# Substitutions in a nanobody against the nas-39 CUB domain

This site asks a binder to cover exposed hydrophobic side chains on β-strands while accommodating the polar and acidic groups around them. The target is the CUB domain of zinc metalloproteinase nas-39 from Caenorhabditis elegans, and the binder is a nanobody (VHH). All structures and binding effects here are computational predictions, not measurements.

Target sequence: CGGYLKASNGSISSPNFPEMYPNSKTCIWEIEAPDGYHIFLNFTKFNVEGMKTECAYDYVKIGDSEKLCGEYHEALLFTTPRNRVRIEFSSDSSVERDGFFANFIAD

Starting nanobody: QVQLQESGGGLVQAGGSLRLSCAASGNVSRIHFMGWYRQAPGKEREFVAGIGSRFTFYADSVKGRFTISRDNAKNTVYLQMNSLKPEDTAVYYCAALIYSYSSLYWGQGTQVTVSS

Folding the sequences together gives this model.
Amino acid sequence: CGGYLKASNGSISSPNFPEMYPNSKTCIWEIEAPDGYHIFLNFTKFNVEGMKTECAYDYVKIGDSEKLCGEYHEALLFTTPRNRVRIEFSSDSSVERDGFFANFIAD
Amino acid sequence: QVQLQESGGGLVQAGGSLRLSCAASGNVSRIHFMGWYRQAPGKEREFVAGIGSRFTFYADSVKGRFTISRDNAKNTVYLQMNSLKPEDTAVYYCAALIYSYSSLYWGQGTQVTVSS
Repeated sequence: CGGYLKASNGSISSPNFPEMYPNSKTCIWEIEAPDGYHIFLNFTKFNVEGMKTECAYDYVKIGDSEKLCGEYHEALLFTTPRNRVRIEFSSDSSVERDGFFANFIAD
Repeated sequence: QVQLQESGGGLVQAGGSLRLSCAASGNVSRIHFMGWYRQAPGKEREFVAGIGSRFTFYADSVKGRFTISRDNAKNTVYLQMNSLKPEDTAVYYCAALIYSYSSLYWGQGTQVTVSS
């Protein structure tokens, strides 16, 4: 999981998606769009273990964002300040959930 | 900072049309994406439509009925709502994403009521 993605569009997901993600996993993506572009992210599925106010266990982090966790039924949308973003997924040694799926578009 | 002001809400009969407007002010050069969410009483806020510099996308429930557009000279986004149904009744919120990961800006909301 993870890796460097130099593209105008694509997708990322938790390991095993659409099945539950594994415990004790760390995935790091680096997405690079062309110079002068921003990256738009649309998380169409998001169910990551944790209390939304704390995310002490499992989380997704987008660049310098706060940690994200919990279950969201609406699309989670993000845009980046530059043409490059680091995205981190981390799972601890316990509870697993369905994970996430996100599309990205250089815009 | 970015401020968003919605207008155009109101009462309309089923099958009718409304056009919502959202004017952005403040540091508008940092806005990457604008869109609309709605929240009916007792329900979670849901995405409706959005527009970036090179794309638009819509929730399945509104495809073919709603159209989002933008006037960059006025920093204004429009939501043309046609063939309105009672289930479209909600407070409609304009939202903007700037190039910050957690800076989703919201308007105050405008009420849309569709009577049968």

Numbering is sequential along each chain rather than by an antibody scheme. Every substitution is in the binder, and each mutant is built on and compared with the current lead, initially the starting design.

## Y99A

Binder Y99, in CDR3, rests against target H38. With alanine here the mutant ranks about the same and is not kept. A99 only grazes target H38, T79, T80 and P81. Binder H32 loses its hydrogen bonds to target T79 and D107, while binder S100 gains a backbone hydrogen bond with T79, which may offset the losses.

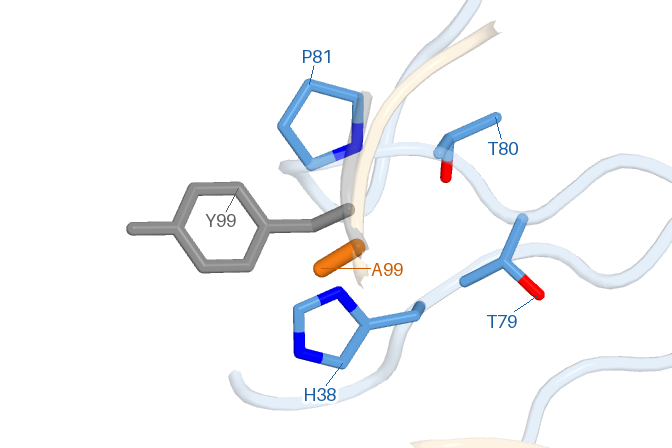
Y99A beside target H38, T79, T80 and P81, with the old side chain gray, the new one orange and target residues blue. Only one of the repeated predictions is pictured each time, with dashes for its possible hydrogen bonds; the description keeps to bonds found in a majority of the models.

## F33V

In CDR1, binder F33 lies against target F40 and L77. Valine brings a predicted gain, and the mutant becomes the current lead. V33 touches only F40, and binder H32 stops packing against target D107. Lost contacts do not explain a gain, though a compact hydrophobe may fit more easily beside F40.

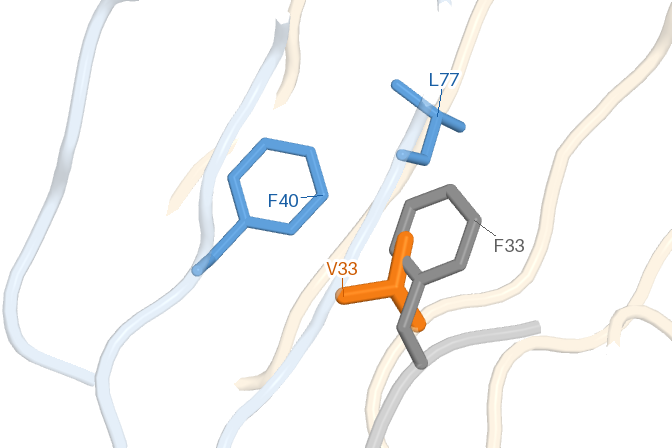
F33V with target F40 and L77.

## S53L

Binder S53, in CDR2, hydrogen-bonds to target D107 through both backbone and side chain. Leucine gives a large predicted gain and is carried forward. L53 keeps the backbone bond and packs against D107, binder R54 adds a hydrogen bond to the D107 backbone, and binder H32 leaves target F40. Leucine may help seat the loop better than the hydroxyl does.

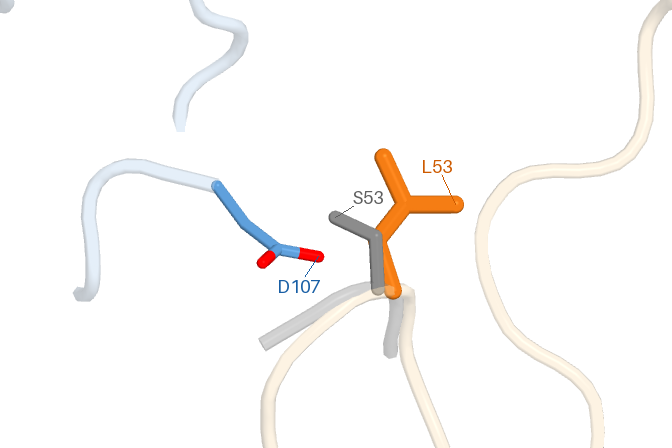
S53L with target D107.

## L97T/L104I

In CDR3, binder L97 contacts target F40, L77, F78 and T79, while L104 has no steady partner. The pair is expected to help, and the current lead now carries F33V/S53L/L97T/L104I.

T97 still touches target L77 and F78 and hydrogen-bonds to T79. I104 reaches target L77 as binder F47 leaves it. Binder Y99 and S100 also engage T79, by packing and backbone bonding respectively, and binder E44 no longer sits near the like charge of target E74. CDR3 seems better matched to this partly polar strand, but neither substitution is tested alone.

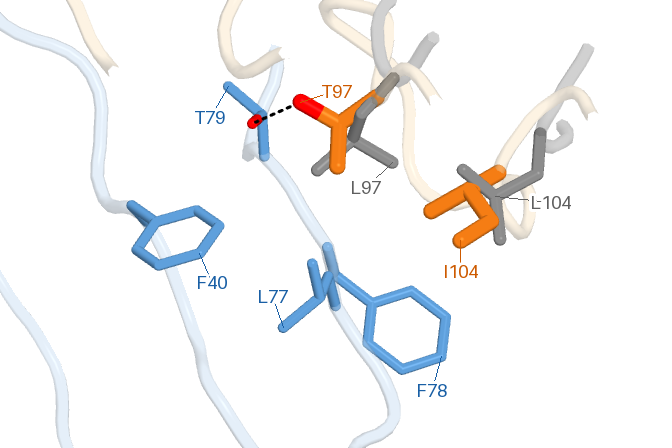
L97T/L104I with target F40, L77, F78 and T79.

## H32K/S103M

Binder H32, in CDR1, now touches target F40, T79 and D107 and hydrogen-bonds to the last two. S103, in CDR3, makes no lasting contact. The mutant ranks far lower and is dropped. No reliable binding pose emerges. Lysine may be unable to reproduce the imidazole's bridging geometry, though methionine could contribute.

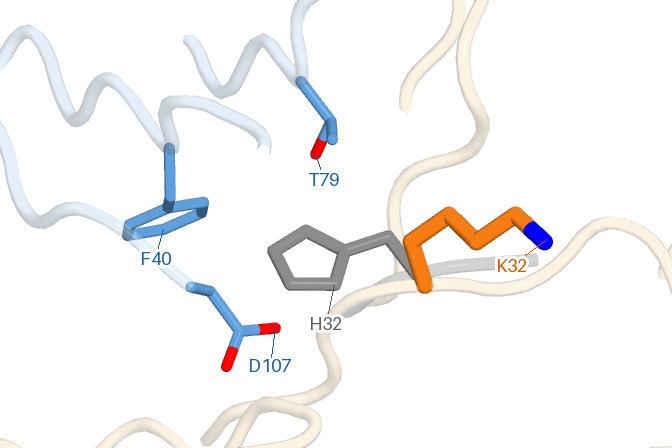
H32K with target F40, T79 and D107.

## L53S

This reversion removes the binder leucine that packs against target D107 and bonds to it through the backbone. It is expected to hurt, so leucine stays. S53 retains only the backbone bond, supporting the idea that nonpolar packing matters here.

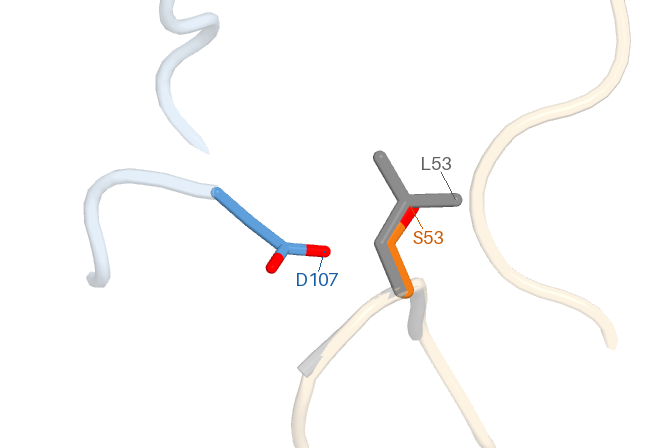
L53S with target D107.

## F55Y/Y99W

Binder F55, in CDR2, covers target F40, I105 and D107, and Y99 touches target H38 and T79. Together the substitutions produce a large predicted loss, leaving the current lead in place. Y55 loses F40, and W99 gains a hydrogen bond to H38 but loses T79. Binder F57 picks up target I105. The new contacts apparently cannot compensate, although the cost cannot be assigned to either larger ring.

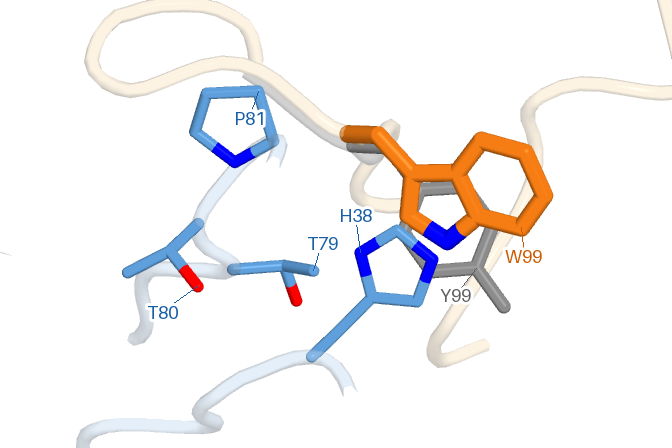
Y99W with target H38, T79, T80 and P81.

## V33F/L53S

Both binder positions revert: V33, which touches target F40, and L53, which lies against target D107. The combination ranks far lower and is discarded. F33 regains target L77, and S53 keeps only its backbone bond. Binder F57 loses target F40, while binder W106 meets target A75. The drop exceeds that of L53S alone, suggesting that phenylalanine crowds the region around F40.

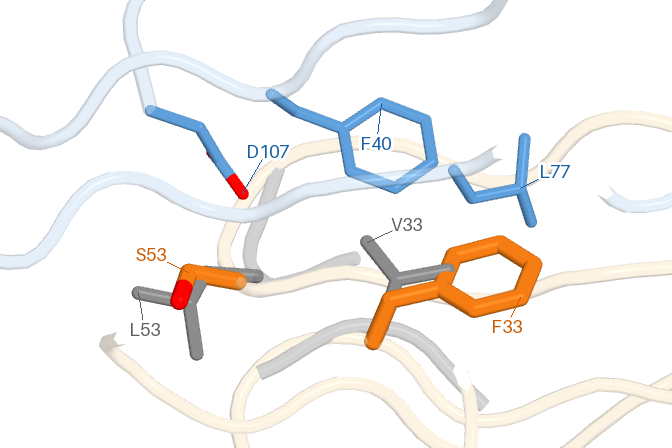
V33F/L53S with target F40, L77 and D107.

## H32L/L53T

Binder H32 bridges target T79 and D107 with hydrogen bonds, and L53 also contacts D107. Replacing both is expected to hurt greatly, and neither is kept. The modelled placement becomes uncertain. Leucine cannot make histidine's side-chain bonds, and threonine offers less nonpolar surface than L53, so either could be responsible.

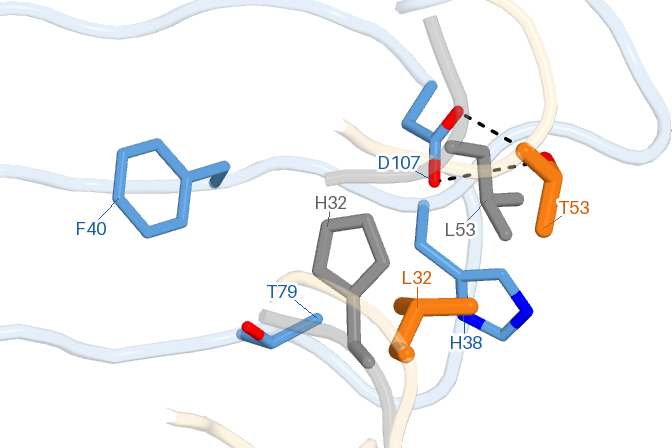
H32L/L53T with target H38, F40, T79 and D107.

## F57V/Y99W

Binder F57, in CDR2, leans on target F40, and Y99 on target H38 and T79. A large predicted loss rules this mutant out. V57 makes no steady contact, probably being too short, and W99 touches only H38. Tryptophan at 99 has now appeared in two much weaker-ranked mutants, but never by itself.

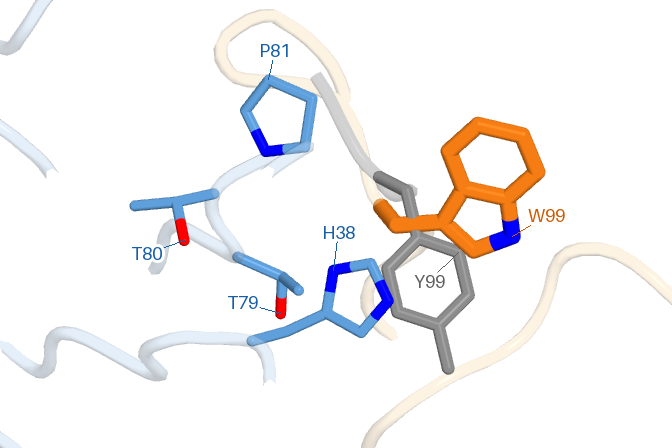
Y99W with target H38, T79, T80 and P81.

## G52L/I98P

Binder G52, in CDR2, just brushes target D107, as I98, in CDR3, does target T79. The mutant ranks far below the current lead, which stands. It has no dependable pose. Leucine may need more room than glycine leaves, and proline may distort the CDR3 backbone; the two effects are not separated.

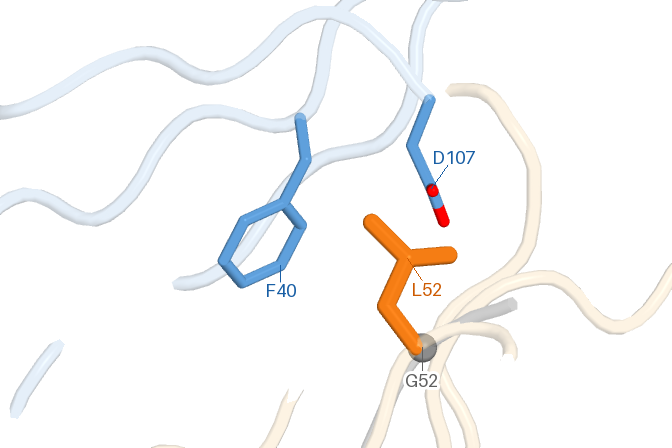
G52L, laid onto the earlier design's pose, with target F40 and D107.

## Y99V

Binder Y99, against target H38 and T79, is now changed alone. Valine gives a large predicted loss and is rejected. V99 keeps H38 and trades T79 for target P81. Side-chain size is an incomplete explanation, since alanine is neutral in the starting design. The remodelled CDR3 may depend more on tyrosine, or β-branching may be unfavorable here.

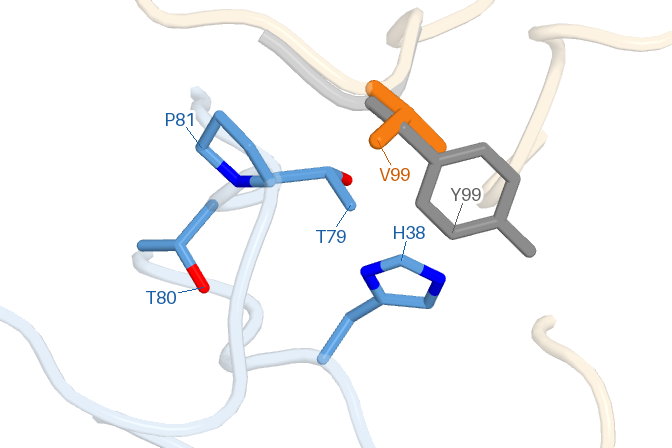
Y99V with target H38, T79, T80 and P81.

## Y101F

Binder Y101, in CDR3, nestles among target I62, G63, D64, S65, T80, P81 and V85. Phenylalanine leaves predicted binding essentially unchanged, and tyrosine is retained. F101 touches the same residues, which suggests that the ring does the work and the hydroxyl is dispensable.

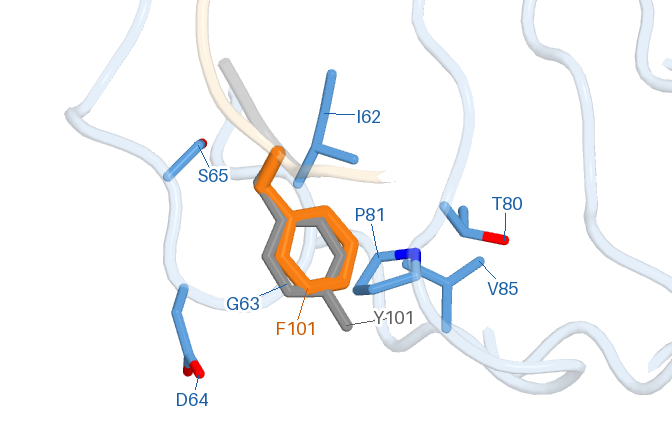
Y101F with target I62, G63, D64, S65, T80, P81 and V85.

## T97N/S103Q

Binder T97 packs against target L77 and F78 and hydrogen-bonds to T79, while S103 has no stable partner. This pair is expected to hurt badly and is not adopted.

N97 bonds only to the target L77 backbone, and Q103 remains unengaged. The backbone bond with target T79 moves from binder S100 to Y101. Binder F47 replaces I104 against target L77, and binder S102 reaches target F78. CDR3 appears to slip along the strand, perhaps for want of threonine's methyl and hydroxyl, though Q103 may play a part.

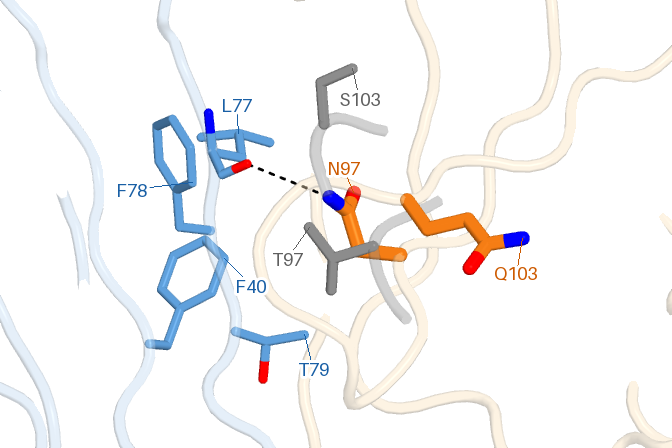
T97N/S103Q with target F40, L77, F78 and T79.

## R54N/Y101R

Binder R54, in CDR2, touches target Y37 and holds target D107 with a salt bridge and hydrogen bonds. Y101 fills the patch around target I62 and V85. The mutant ranks lower, so the current lead holds. N54 still hydrogen-bonds to D107 but loses the salt bridge and Y37. R101 contacts only target D64, and binder I104 leaves target L77. Lost charge pairing and lost ring packing are both plausible costs.

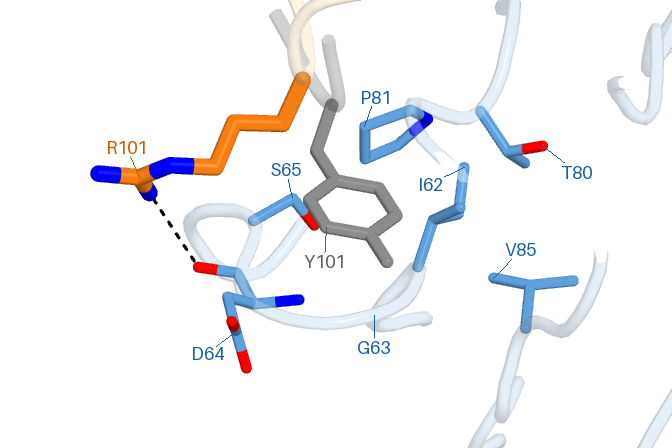
Y101R with target I62, G63, D64, S65, T80, P81 and V85.

## V33Q

Binder V33 sits against target F40. With glutamine the predicted loss is large, and valine stays. No trustworthy pose is found. A longer, polar side chain probably suits this spot poorly, in keeping with valine also outranking bulky phenylalanine.

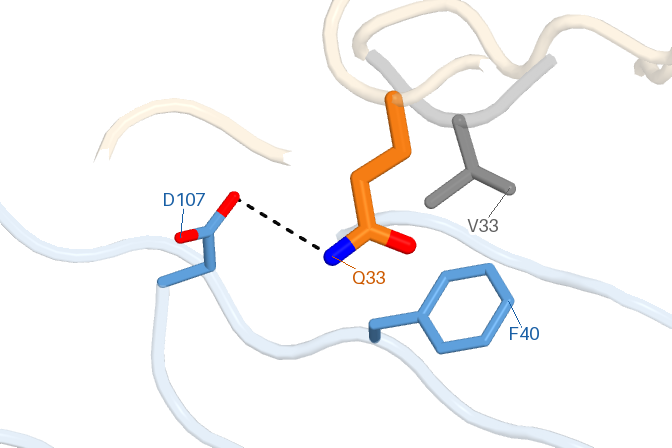
V33Q with target F40 and D107.

## F55D/Y101W

Binder F55 spans target F40, I105 and D107, while Y101 occupies the patch around target I62 and V85. The double mutant ranks much lower and is set aside. W101 preserves tyrosine's contacts. D55 loses the ring's packing and, despite a backbone bond to D107, puts like charges close together. Binder R54 loses its salt bridge, binder E44 leaves target H73, and binder F57 gains target I105. Repulsion from D55 is the likelier cause, but it is not isolated.

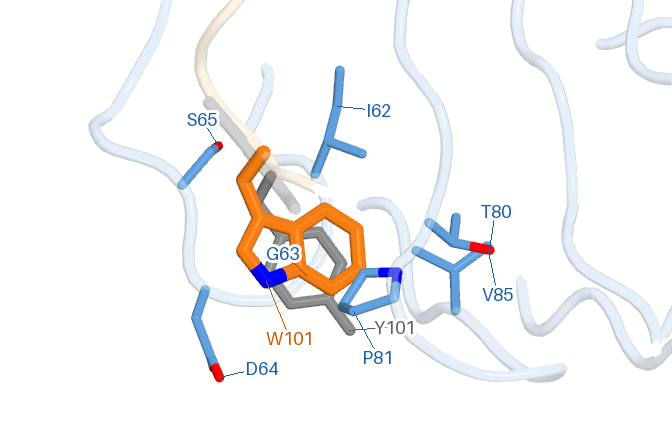
Y101W with target I62, G63, D64, S65, T80, P81 and V85.

## S100L

Binder S100, in CDR3, shares a backbone-to-backbone hydrogen bond with target T79. Leucine is predicted to make little difference and is not carried forward. L100 only skims T79, without that bond, so the bond may not be essential by itself.

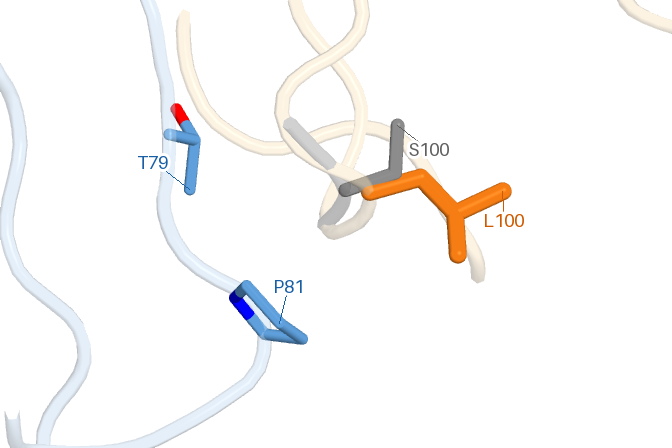
S100L with target T79 and P81.

## G52Y

Binder G52, in marginal contact with target D107, is replaced alone. Tyrosine is expected to hurt severely and is not kept. The complex has no well-defined pose. As with the leucine-containing mutant, the likely problem is too little room, or a loop shape that needs glycine.

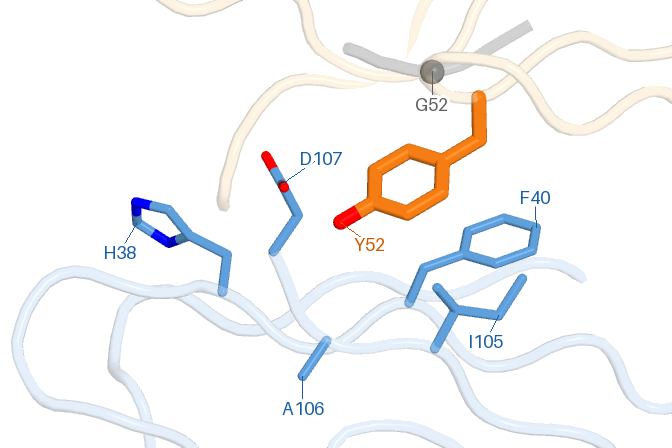
G52Y with target H38, F40, I105, A106 and D107.

## What this target wants from a binder

The best design overall is F33V/S53L/L97T/L104I, with a large predicted gain over the start and a confidently modelled interface.

Final nanobody: QVQLQESGGGLVQAGGSLRLSCAASGNVSRIHVMGWYRQAPGKEREFVAGIGLRFTFYADSVKGRFTISRDNAKNTVYLQMNSLKPEDTAVYYCAATIYSYSSIYWGQGTQVTVSS

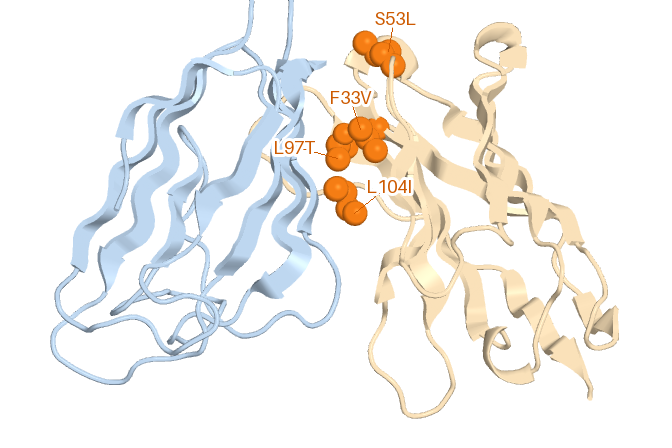
The whole final complex, with the target pale blue, the binder pale orange and side chains that differ from the start as orange spheres.

Around target F40, the predictions favor a small hydrophobe at binder position 33, accompanied by F55 and F57. At target D107 they favor leucine at binder position 53, next to the salt-bridging R54, with binder H32 linking D107 to target T79. Support for H32, R54, F55 and F57 comes from modelled contacts and double mutants, so their individual weights are uncertain.

Along target L77 to T79, the favored combination is binder T97 with I104, mixing nonpolar packing with hydrogen bonding, plus tyrosine at 99 against target H38. The patch around target I62 and V85 appears to suit an aromatic ring at binder position 101, with or without a hydroxyl. Binder position 100 accepts serine or leucine.

The predictions argue against bulk at binder position 52, phenylalanine or glutamine at 33, serine at 53, valine at 99 and, less certainly, an acidic side chain facing target D107.